# Fitting an antibody to a DUF1918 domain

The site on this DUF1918 domain-containing protein from Actinomycetota mixes aromatic and aliphatic side chains with amides and charged groups. A binder must cover the oily surface while leaving the polar groups with either partners or access to water.

Target: MEIGTRVEVRNNFDHEWARGFEVIEVDMVSEEPAYRVKRTADGRPLPVWFTEDSIREERRGRGMWWV

Starting antibody Fv: VH: QVQLVQSGAEVKKPGSSVKVSCKASGGSIFDFGVSWVRQAPGQGLEWMGWIAPMYGSTNYAQKFQGRVIITADESSNTAYMELNSLKSEDTAVYYCAKIADDGGRNLGTPGALFLDIWGQGTMVTVSS VL: DIVLTQTPLSLPVSLGDQASISCRSSQSAIDSNGNDNFHWYLQKPGQSPKLLIYKVSDRYSGVPDRFSGSGSGTDFTLKISRVEAEDLGVYFCSQQEKGAKTTFGAGTKLELK

Here is the predicted structure of the unmutated complex.
Amino acid sequence: MEIGTRVEVRNNFDHEWARGFEVIEVDMVSEEPAYRVKRTADGRPLPVWFTEDSIREERRGRGMWWV
Amino acid sequence: QVQLVQSGAEVKKPGSSVKVSCKASGGSIFDFGVSWVRQAPGQGLEWMGWIAPMYGSTNYAQKFQGRVIITADESSNTAYMELNSLKSEDTAVYYCAKIADDGGRNLGTPGALFLDIWGQGTMVTVSS
Amino acid sequence: DIVLTQTPLSLPVSLGDQASISCRSSQSAIDSNGNDNFHWYLQKPGQSPKLLIYKVSDRYSGVPDRFSGSGSGTDFTLKISRVEAEDLGVYFCSQQEKGAKTTFGAGTKLELK
């Protein structure tokens, strides 16, 4: 995943997926990518990093072009 | 460095509601989770629920589901716990506590969760 | 739901004694990511609870090394090598479970004989 990708993240409290984030930073740790994200609603970056198993591209409804 | 300061003691009648505040300083309430724990006089600790403002998420203990509402307000840097339909057995000291994530500052898998910073407590007395 | 069973519920000591508090869990404290979600809190008289030991054995900042935690899976122990007056109070074990639900033991009151 690259910077600017709209994503869902697995919250670190109950491991449920939360929507409405965007990748702002990618770093490689031991040959594995880790991601830093911001909330799309207000642009606020989260204080935690997400591994690939805790981040995924945001699932859209019935089409890529819906608002 | 984070500190949590709670609102003052309250005396309530059965059937009413109470809303306890928990103001953060030394950090933003939006950057960490807040847990609410109560302690009835002479009793142990009872977890009520948590809020994770950064995710827009809450979780409530089954015992309090439907009676408790936990919120956070970024502009005042304050978390709130509201308990409705009060009974005499709700008489307790109510604590807010910061949820720490031991793995959250490191790249990789989420770590263990624990309560590292506690508020001073708010006594709520429910009596007729 | 997790049940934490602390023993003893009251522990009378003299200053300088060694103290040992046990906590047994109905479920393993190790989560699917391998983290130990078992912790100890101390509530001194008239105070809020404070974190003492996290992840079974890690001392929180400012906690003296006379406190040590040990155990694994379902059986955990807190030891105090030499009890001081500032150590008196109620010790609670705690475990995180699925959904970040928190369970506390009933507490062990460490008090002078």
């Amino acid at each position: 995943m690259e910077i600017g990708t709209r994503v869902e993240v697995r919250n670190n409290f109950d491991h449920e997926w939360a929507r409405g984030f965007e990748v702002i930073e990618v770093d490689m740790v031991s040959e594995e990518p880790a991601y830093r994200v911001k909330r799309t609603a207000d642009g606020r970056p989260l204080p935690v990093w997400f591994t690939e198993d805790s981040i995924r591209e945001e699932r859209r409804g019935r089409g890529m072009w819906w608002v | 460095q984070v500190q949590l300061v709670q609102s003052g003691a309250e005396v309530k009648k059965p059937g009413s509601s109470v809303k306890v505040s928990c103001k953060a300083s030394g950090g933003s309430i939006f950057d960490f989770g807040v847990s609410w724990v109560r302690q009835a006089p002479g009793q142990g600790l009872e977890w009520m629920g948590w809020i994770a403002p950064m995710y827009g998420s809450t979780n409530y203990a089954q015992k309090f589901q439907g009676r408790v509402i936990i919120t956070a307000d970024e502009s005042s840097n304050t978390a709130y716990m509201e308990l409705n339909s009060l009974k005499s057995e709700d008489t307790a000291v109510y604590y807010c506590a910061k949820i720490a994530d031991d793995g959250g500052r490191n790249l990789g898998t989420p770590g263990a969760l624990f309560l590292d910073i506690w508020g001073q407590g708010t006594m709520v007395t429910v009596s007729s | 739901d997790i049940v934490l069973t602390q023993t003893p519920l009251s522990l009378p000591v003299s200053l300088g004694d060694q103290a040992s508090i046990s906590c047994r869990s109905s479920q393993s404290a190790i989560d699917s990511n391998g983290n130990d979600n078992f912790h100890w809190y101390l509530q001194k008289p008239g105070q809020s609870p404070k974190l003492l030991i996290y992840k079974v054995s890690d001392r929180y900042s400012g906690v003296p090394d006379r406190f040590s935690g040990s155990g694994s899976g379902t059986d955990f122990t807190l030891k105090i090598s030499r009890v001081e007056a500032e150590d008196l109070g109620v010790y609670f074990c705690s475990q995180q479970e699925k959904g970040a639900k928190t369970t506390f033991g009933a507490g062990t009151k460490l008090e002078l004989k």

All structures and binding outcomes here are computed, not measured. Numbering is sequential along each chain. Antibody residues are marked heavy or light, and all others belong to the target. Each mutant is compared with the template, the best design so far.

## Around target Phe13 and Asp14

The first mutant combines heavy Ser57 to Arg, heavy Leu107 to Tyr and heavy Leu113 to Gly. It comes out about level in the prediction and is not kept. Heavy Arg57 forms a salt bridge with Asp14, and heavy Tyr107, in CDR-H3, stays against Trp49 while trading Asp27 for Thr51. Heavy Gly113 cannot reach Phe13 as leucine does, so gains and losses may cancel.

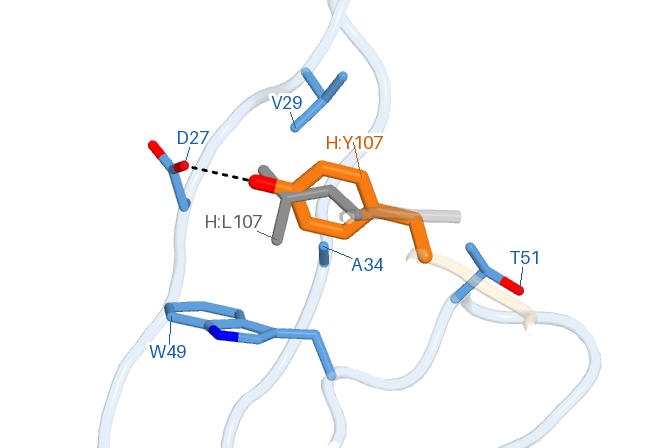
Heavy Leu107 (gray) to Tyr (orange), with target Asp27, Val29, Ala34, Trp49 and Thr51 in blue. Dashes in these pictures mark polar contacts in a single prediction; the text follows the consensus of the predictions, so the two can differ.

Heavy Tyr55 to Gly, heavy Ser57 to Gln and heavy Leu113 to Ile are predicted to diminish binding greatly. In the template, heavy Tyr55 of CDR-H2 nestles among Val9, Phe13, Leu46 and Phe50 and hydrogen-bonds to Asn12. Glycine would leave that hydrophobic patch uncovered, though the mutant cannot be placed reliably enough to check.

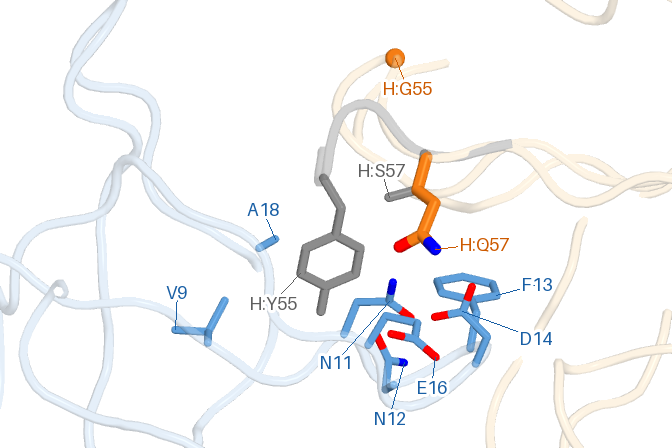
Heavy Tyr55 to Gly and heavy Ser57 to Gln, overlaid on the template's pose near target Val9, Asn11, Phe13 and Asp14.

With heavy Pro53 to Ser, heavy Pro110 to Ser and light Gly99 to Lys, the design is far superior by the score and becomes the template. Light Lys99, in CDR-L3, lies along Asp14 and pairs with Glu16, bringing positive charge to an acidic stretch that glycine only grazes. The backbone of heavy Ser53 hydrogen-bonds to Arg39, while heavy Ser110 has no lasting contact.

Elsewhere, heavy Phe30 gains Leu46, heavy Asn106 bonds backbone to backbone with Trp49, and heavy Glu74 moves its salt bridge from Arg44 to Arg39, although heavy Asp31 loses its own to Arg44. Removing prolines may let the loops resettle, but no single mutation can be credited.

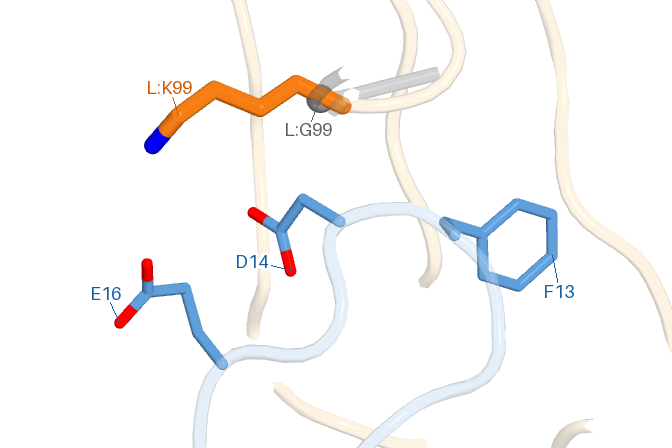
Light Gly99 to Lys, beside target Phe13, Asp14 and Glu16.

## Target Leu46 and its neighbors

Heavy Phe30 to Leu, heavy Tyr55 to Asp and heavy Leu113 to Phe come out far behind in the prediction. No dependable structure emerges. The template's heavy Phe30, in CDR-H1, rests on Arg39, Arg44 and Leu46. Leucine may cover these less well, and heavy Asp55 would bring a charge into largely nonpolar surroundings.

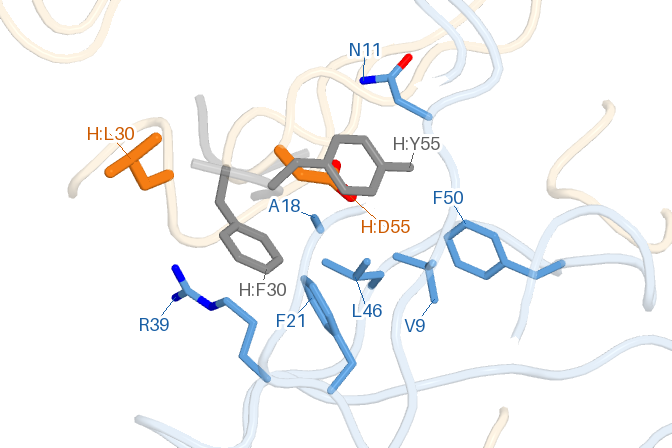
Heavy Tyr55 to Asp and heavy Phe30 to Leu, with target Val9, Arg39, Leu46 and Phe50.

Pairing heavy Phe30 to Pro with heavy Tyr55 to Trp is predicted to destabilize the complex severely. Tryptophan keeps the tyrosine's neighbors and adds Phe21, but proline gives up Arg39 and Leu46, and light Lys99 loses its bridge to Glu16. The bulkier ring, the constrained proline backbone or both may disturb the fit.

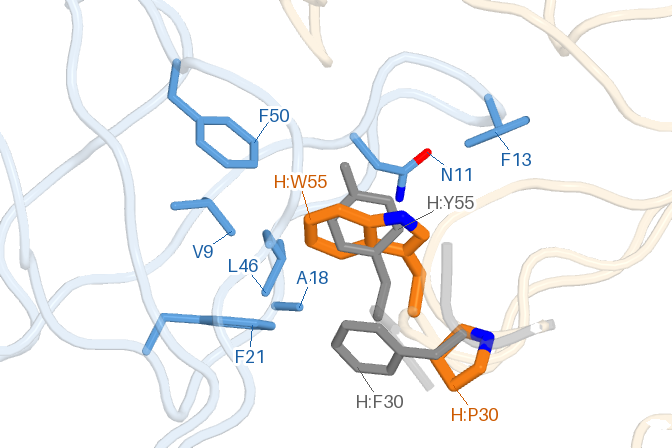
Heavy Tyr55 to Trp and heavy Phe30 to Pro, with target Phe13, Phe21, Leu46 and Phe50.

Heavy Phe30 to Tyr, heavy Asp101 to Glu and heavy Leu113 to Lys leave predicted binding about unchanged, so the template stays. Tyrosine preserves the ring's packing and bonds to the Arg44 backbone, while glutamate keeps the hydrogen bond to Asn12. Lysine still touches Phe13 and adds a bond to the Asn12 backbone. These new bonds may merely repay the cost of shedding water.

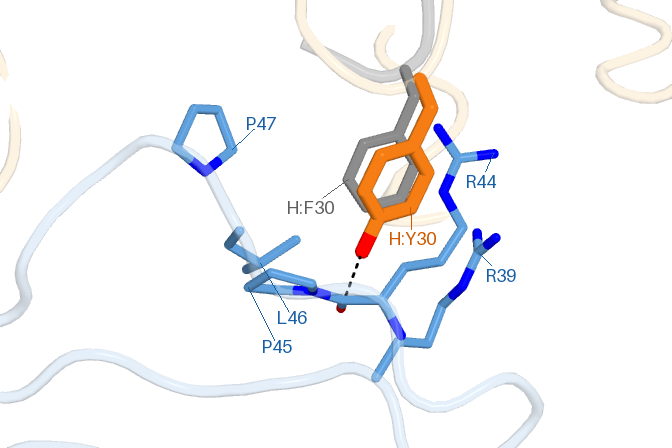
Heavy Phe30 to Tyr, against target Arg39, Arg44, Pro45 and Leu46.

A mutant carrying heavy Tyr55 to Leu and heavy Asn106 to Leu is much less likely to bind, by the model. Its placement is uncertain. Leucine is hydrophobic but may not span the patch between Val9 and Phe50 as tyrosine does. The template's contacts from heavy Asn106 to Val48 and the Trp49 backbone are also at risk.

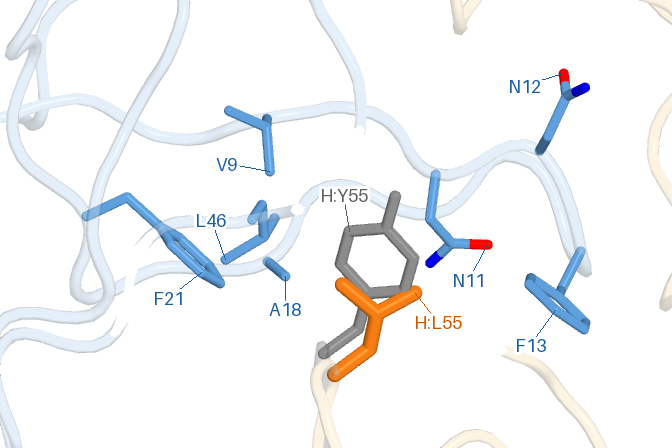
Heavy Tyr55 to Leu, among target Val9, Asn11, Phe13 and Leu46.

## Along target Asn12 and the Val48 to Phe50 loop

Heavy Ser110 to Met with light Val56 to Ala is roughly equal by the score and is not carried forward. Methionine reaches His15, which serine does not, while light position 56 has no stable contact either way. Light Ala100 loses its backbone bond to Phe13, perhaps offsetting the gain.

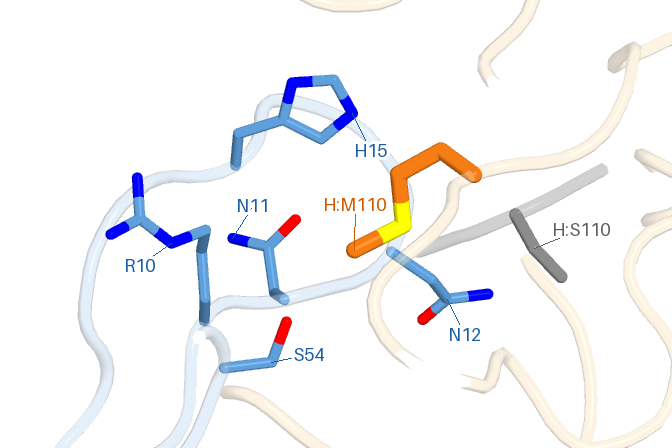
Heavy Ser110 to Met, near target Arg10, Asn12, His15 and Ser54.

Together, heavy Tyr55 to Phe, heavy Asp101 to Ile and heavy Gly108 to Val are predicted to diminish binding sharply. Phenylalanine retains most of the ring's packing, and valine adds packing against Val48 and Phe50. However, heavy positions 101 and 108 both lose their hydrogen bonds to Asn12. Covering that amide while removing its partners is a plausible cost.

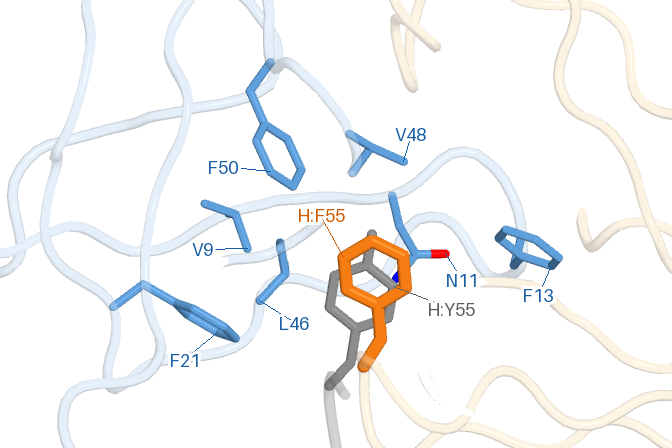
Heavy Tyr55 to Phe, among target Val9, Phe13, Leu46 and Phe50.

Heavy Ser28 to Thr and heavy Gly108 to Ala come out about even in the prediction, and the template stands. Threonine, also a hydroxyl residue, keeps the hydrogen bond to Arg44. Alanine holds the backbone bond to Trp49 and exchanges the one to Asn12 for packing on Val48 and Phe50, so a methyl group seems to fit.

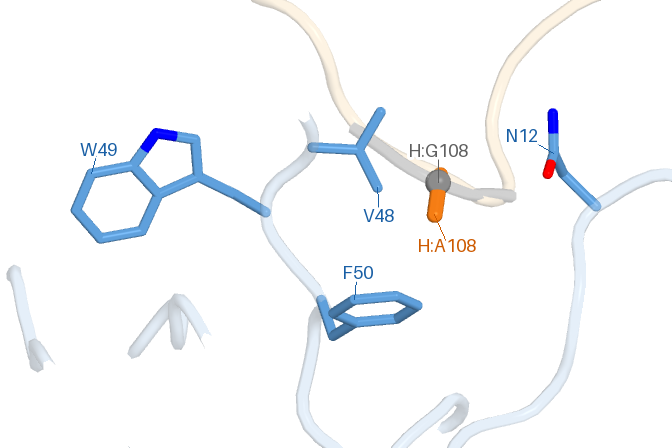
Heavy Gly108 to Ala, beside target Asn12, Val48, Trp49 and Phe50.

The combination of heavy Phe30 to Ile, heavy Gly33 to Tyr and heavy Gly108 to Asp is far inferior by the score. Without a trustworthy structure, the clues come from the template. Heavy Gly33 grazes Phe13, where a ring might clash, and heavy Asp108 would put a charge near the Asn12 and Trp49 backbones. Isoleucine also removes the flat face beside Arg39 and Arg44.

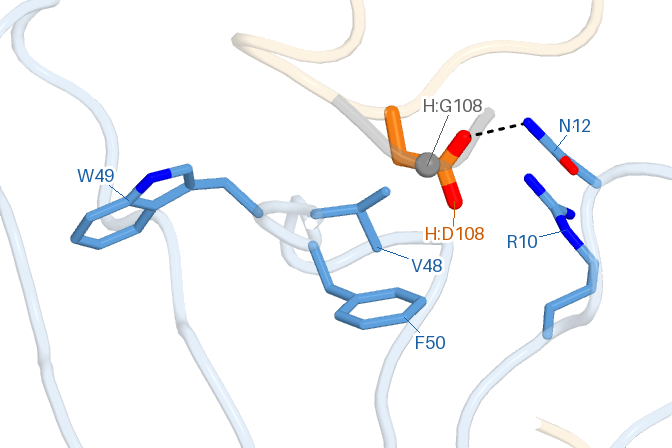
Heavy Gly108 to Asp, near target Arg10, Asn12, Trp49 and Phe50.

Heavy Tyr55 to Asn, heavy Leu107 to Phe and heavy Gly108 to Tyr are predicted to destabilize the complex greatly. The new contacts are unresolved. Asparagine is probably too short and polar for the hydrophobic patch, and adjacent rings in CDR-H3 may crowd its approach to Trp49.

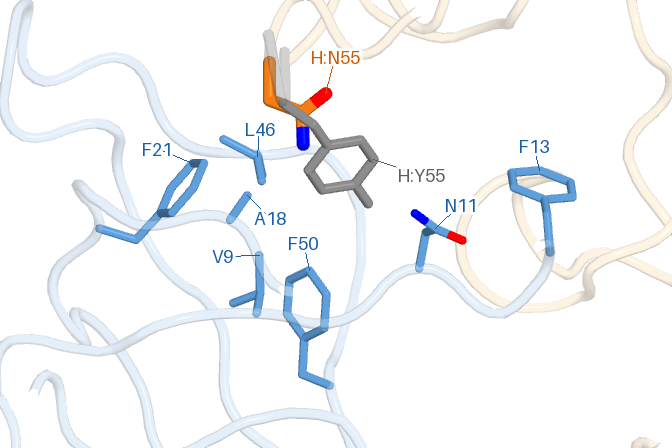
Heavy Tyr55 to Asn, with target Val9, Phe13, Leu46 and Phe50.

## From target Pro47 across to Phe13 and His15

Changing heavy Ser28 to Asp, heavy Met54 to Val and heavy Arg105 to Phe puts the design far behind in the prediction. Aspartate turns a hydrogen bond with Arg44 into a salt bridge. The shorter valine keeps Leu46 but loses Pro47, and phenylalanine gives up a salt bridge with Asp27 only to brush Trp49. The losses apparently outweigh the new charge pair.

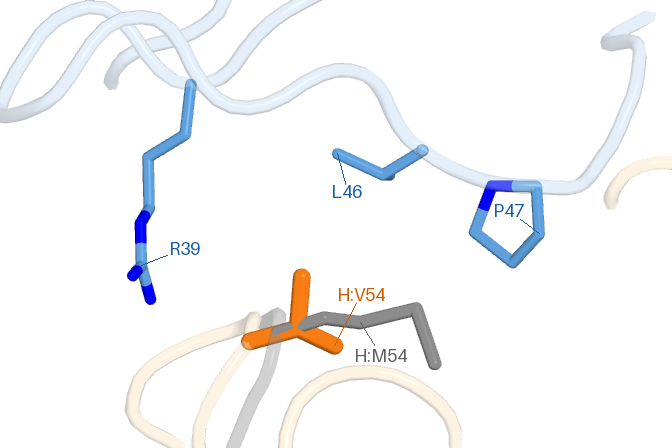
Heavy Met54 to Val, beside target Arg39, Leu46 and Pro47.

Heavy Tyr55 to Leu, heavy Gly108 to Leu and heavy Leu113 to Trp make the antibody far less likely to bind, by the model. No convincing arrangement is found. The mutations plausibly underfill the patch around Val9 while adding too much bulk near Asn12 and Phe13.

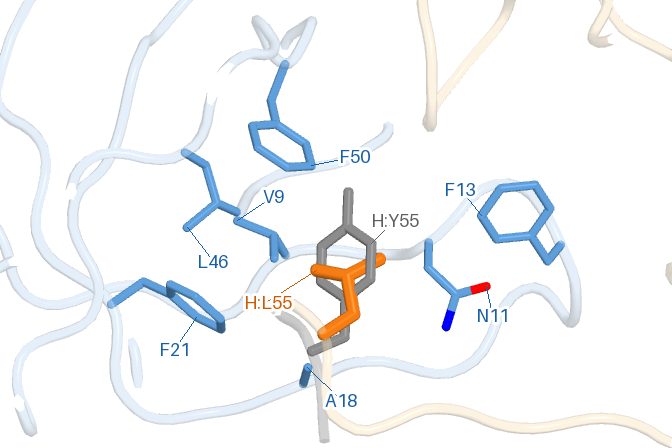
Heavy Tyr55 to Leu, with target Val9, Phe13, Phe21 and Phe50.

The mutant with heavy Asp31 to Trp, heavy Gly33 to Phe and light Lys99 to Met is greatly inferior by the score. Its geometry is uncertain, but methionine cannot keep the salt bridge to Glu16, and the new CDR-H1 rings may crowd Pro47 and Phe13.

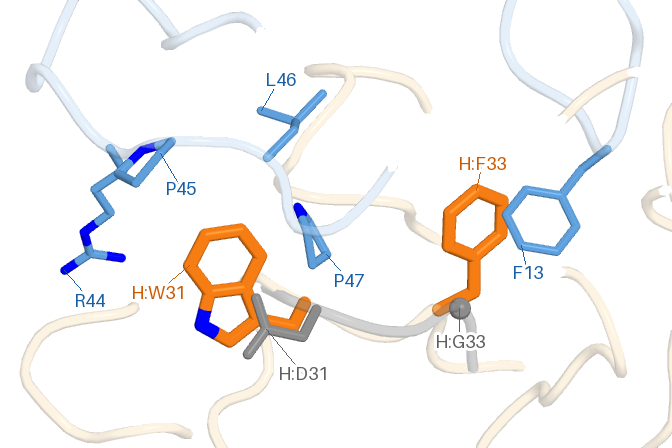
Heavy Asp31 to Trp and heavy Gly33 to Phe, near target Phe13, Arg44, Leu46 and Pro47.

Heavy Ser110 to Phe and light Ala100 to Gly are predicted to boost binding, and both enter the template. Where serine has no lasting contact, the ring settles among Arg10, Asn11, Asn12, His15, Val48, Phe50 and Ser54. Light Gly100 gives up alanine's packing and backbone bond with Phe13, and CDR-H3 loses backbone bonds to Trp49, while heavy Asn59 gains a hydrogen bond to Asp14. Burying the ring may outweigh those losses, although the two mutations are not tested separately.

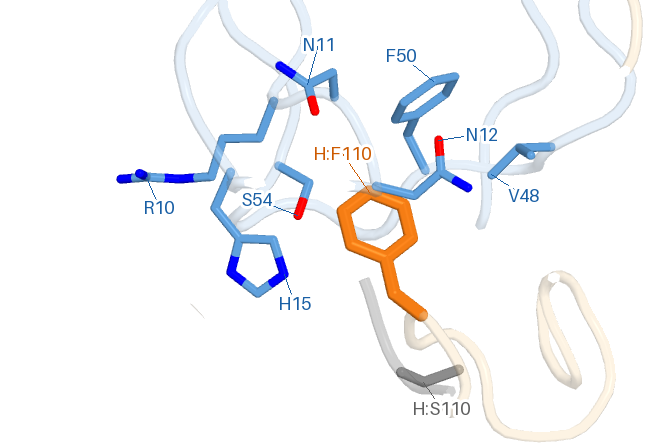
Heavy Ser110 to Phe, among target Arg10, Asn12, His15, Val48 and Phe50.

Heavy Trp50 to Val plus heavy Leu113 to Gly comes out far behind in the prediction. The mutant has no reliable placement. Both original side chains rest on Phe13, and the tryptophan also covers Asp14. Since heavy Gly113 is tolerated in the first mutant, suspicion falls on losing the tryptophan, or both supports at once.

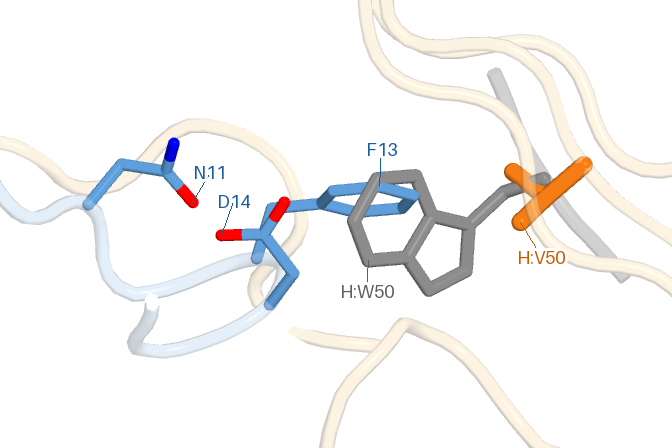
Heavy Trp50 to Val, beside target Asn11, Phe13 and Asp14.

## The whole interface

The best design comes out far ahead of the start in the prediction, with a confidently modelled interface. It carries heavy Pro53 to Ser, heavy Pro110 to Phe (by way of Ser), light Gly99 to Lys and light Ala100 to Gly.

Final design: VH: QVQLVQSGAEVKKPGSSVKVSCKASGGSIFDFGVSWVRQAPGQGLEWMGWIASMYGSTNYAQKFQGRVIITADESSNTAYMELNSLKSEDTAVYYCAKIADDGGRNLGTFGALFLDIWGQGTMVTVSS VL: DIVLTQTPLSLPVSLGDQASISCRSSQSAIDSNGNDNFHWYLQKPGQSPKLLIYKVSDRYSGVPDRFSGSGSGTDFTLKISRVEAEDLGVYFCSQQEKKGKTTFGAGTKLELK

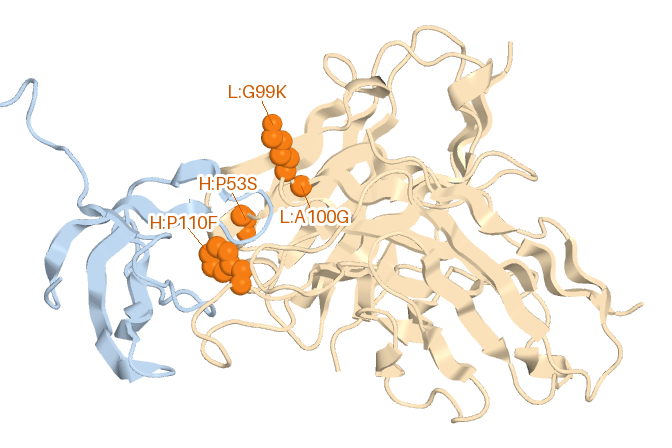
The final complex, with the target pale blue, the antibody pale orange and side chains that differ from the start as orange spheres.

The predictions favor an aromatic core: heavy Tyr55 on the hydrophobic patch, heavy Trp50 on Phe13, heavy Phe110 against His15 and Phe50, and Phe or Tyr at heavy position 30. Every mutant replacing heavy Tyr55 falls far behind, even with another ring there, though each also carries other mutations.

Around that core, they favor hydrogen-bond partners for Asn12 and Arg44, namely Asp or Glu at heavy 101 and Ser or Thr at heavy 28. The reach of heavy Met54 and the positive charges of heavy Arg105 and light Lys99 also appear worth keeping, though neither charge has a salt bridge in the final model. Heavy 113 is more forgiving, tolerating Gly or Lys in some combinations.

The predictions argue against rings at heavy 33, anything larger than alanine at heavy 108, and adding hydrophobic contact at the expense of Asn12's polar partners.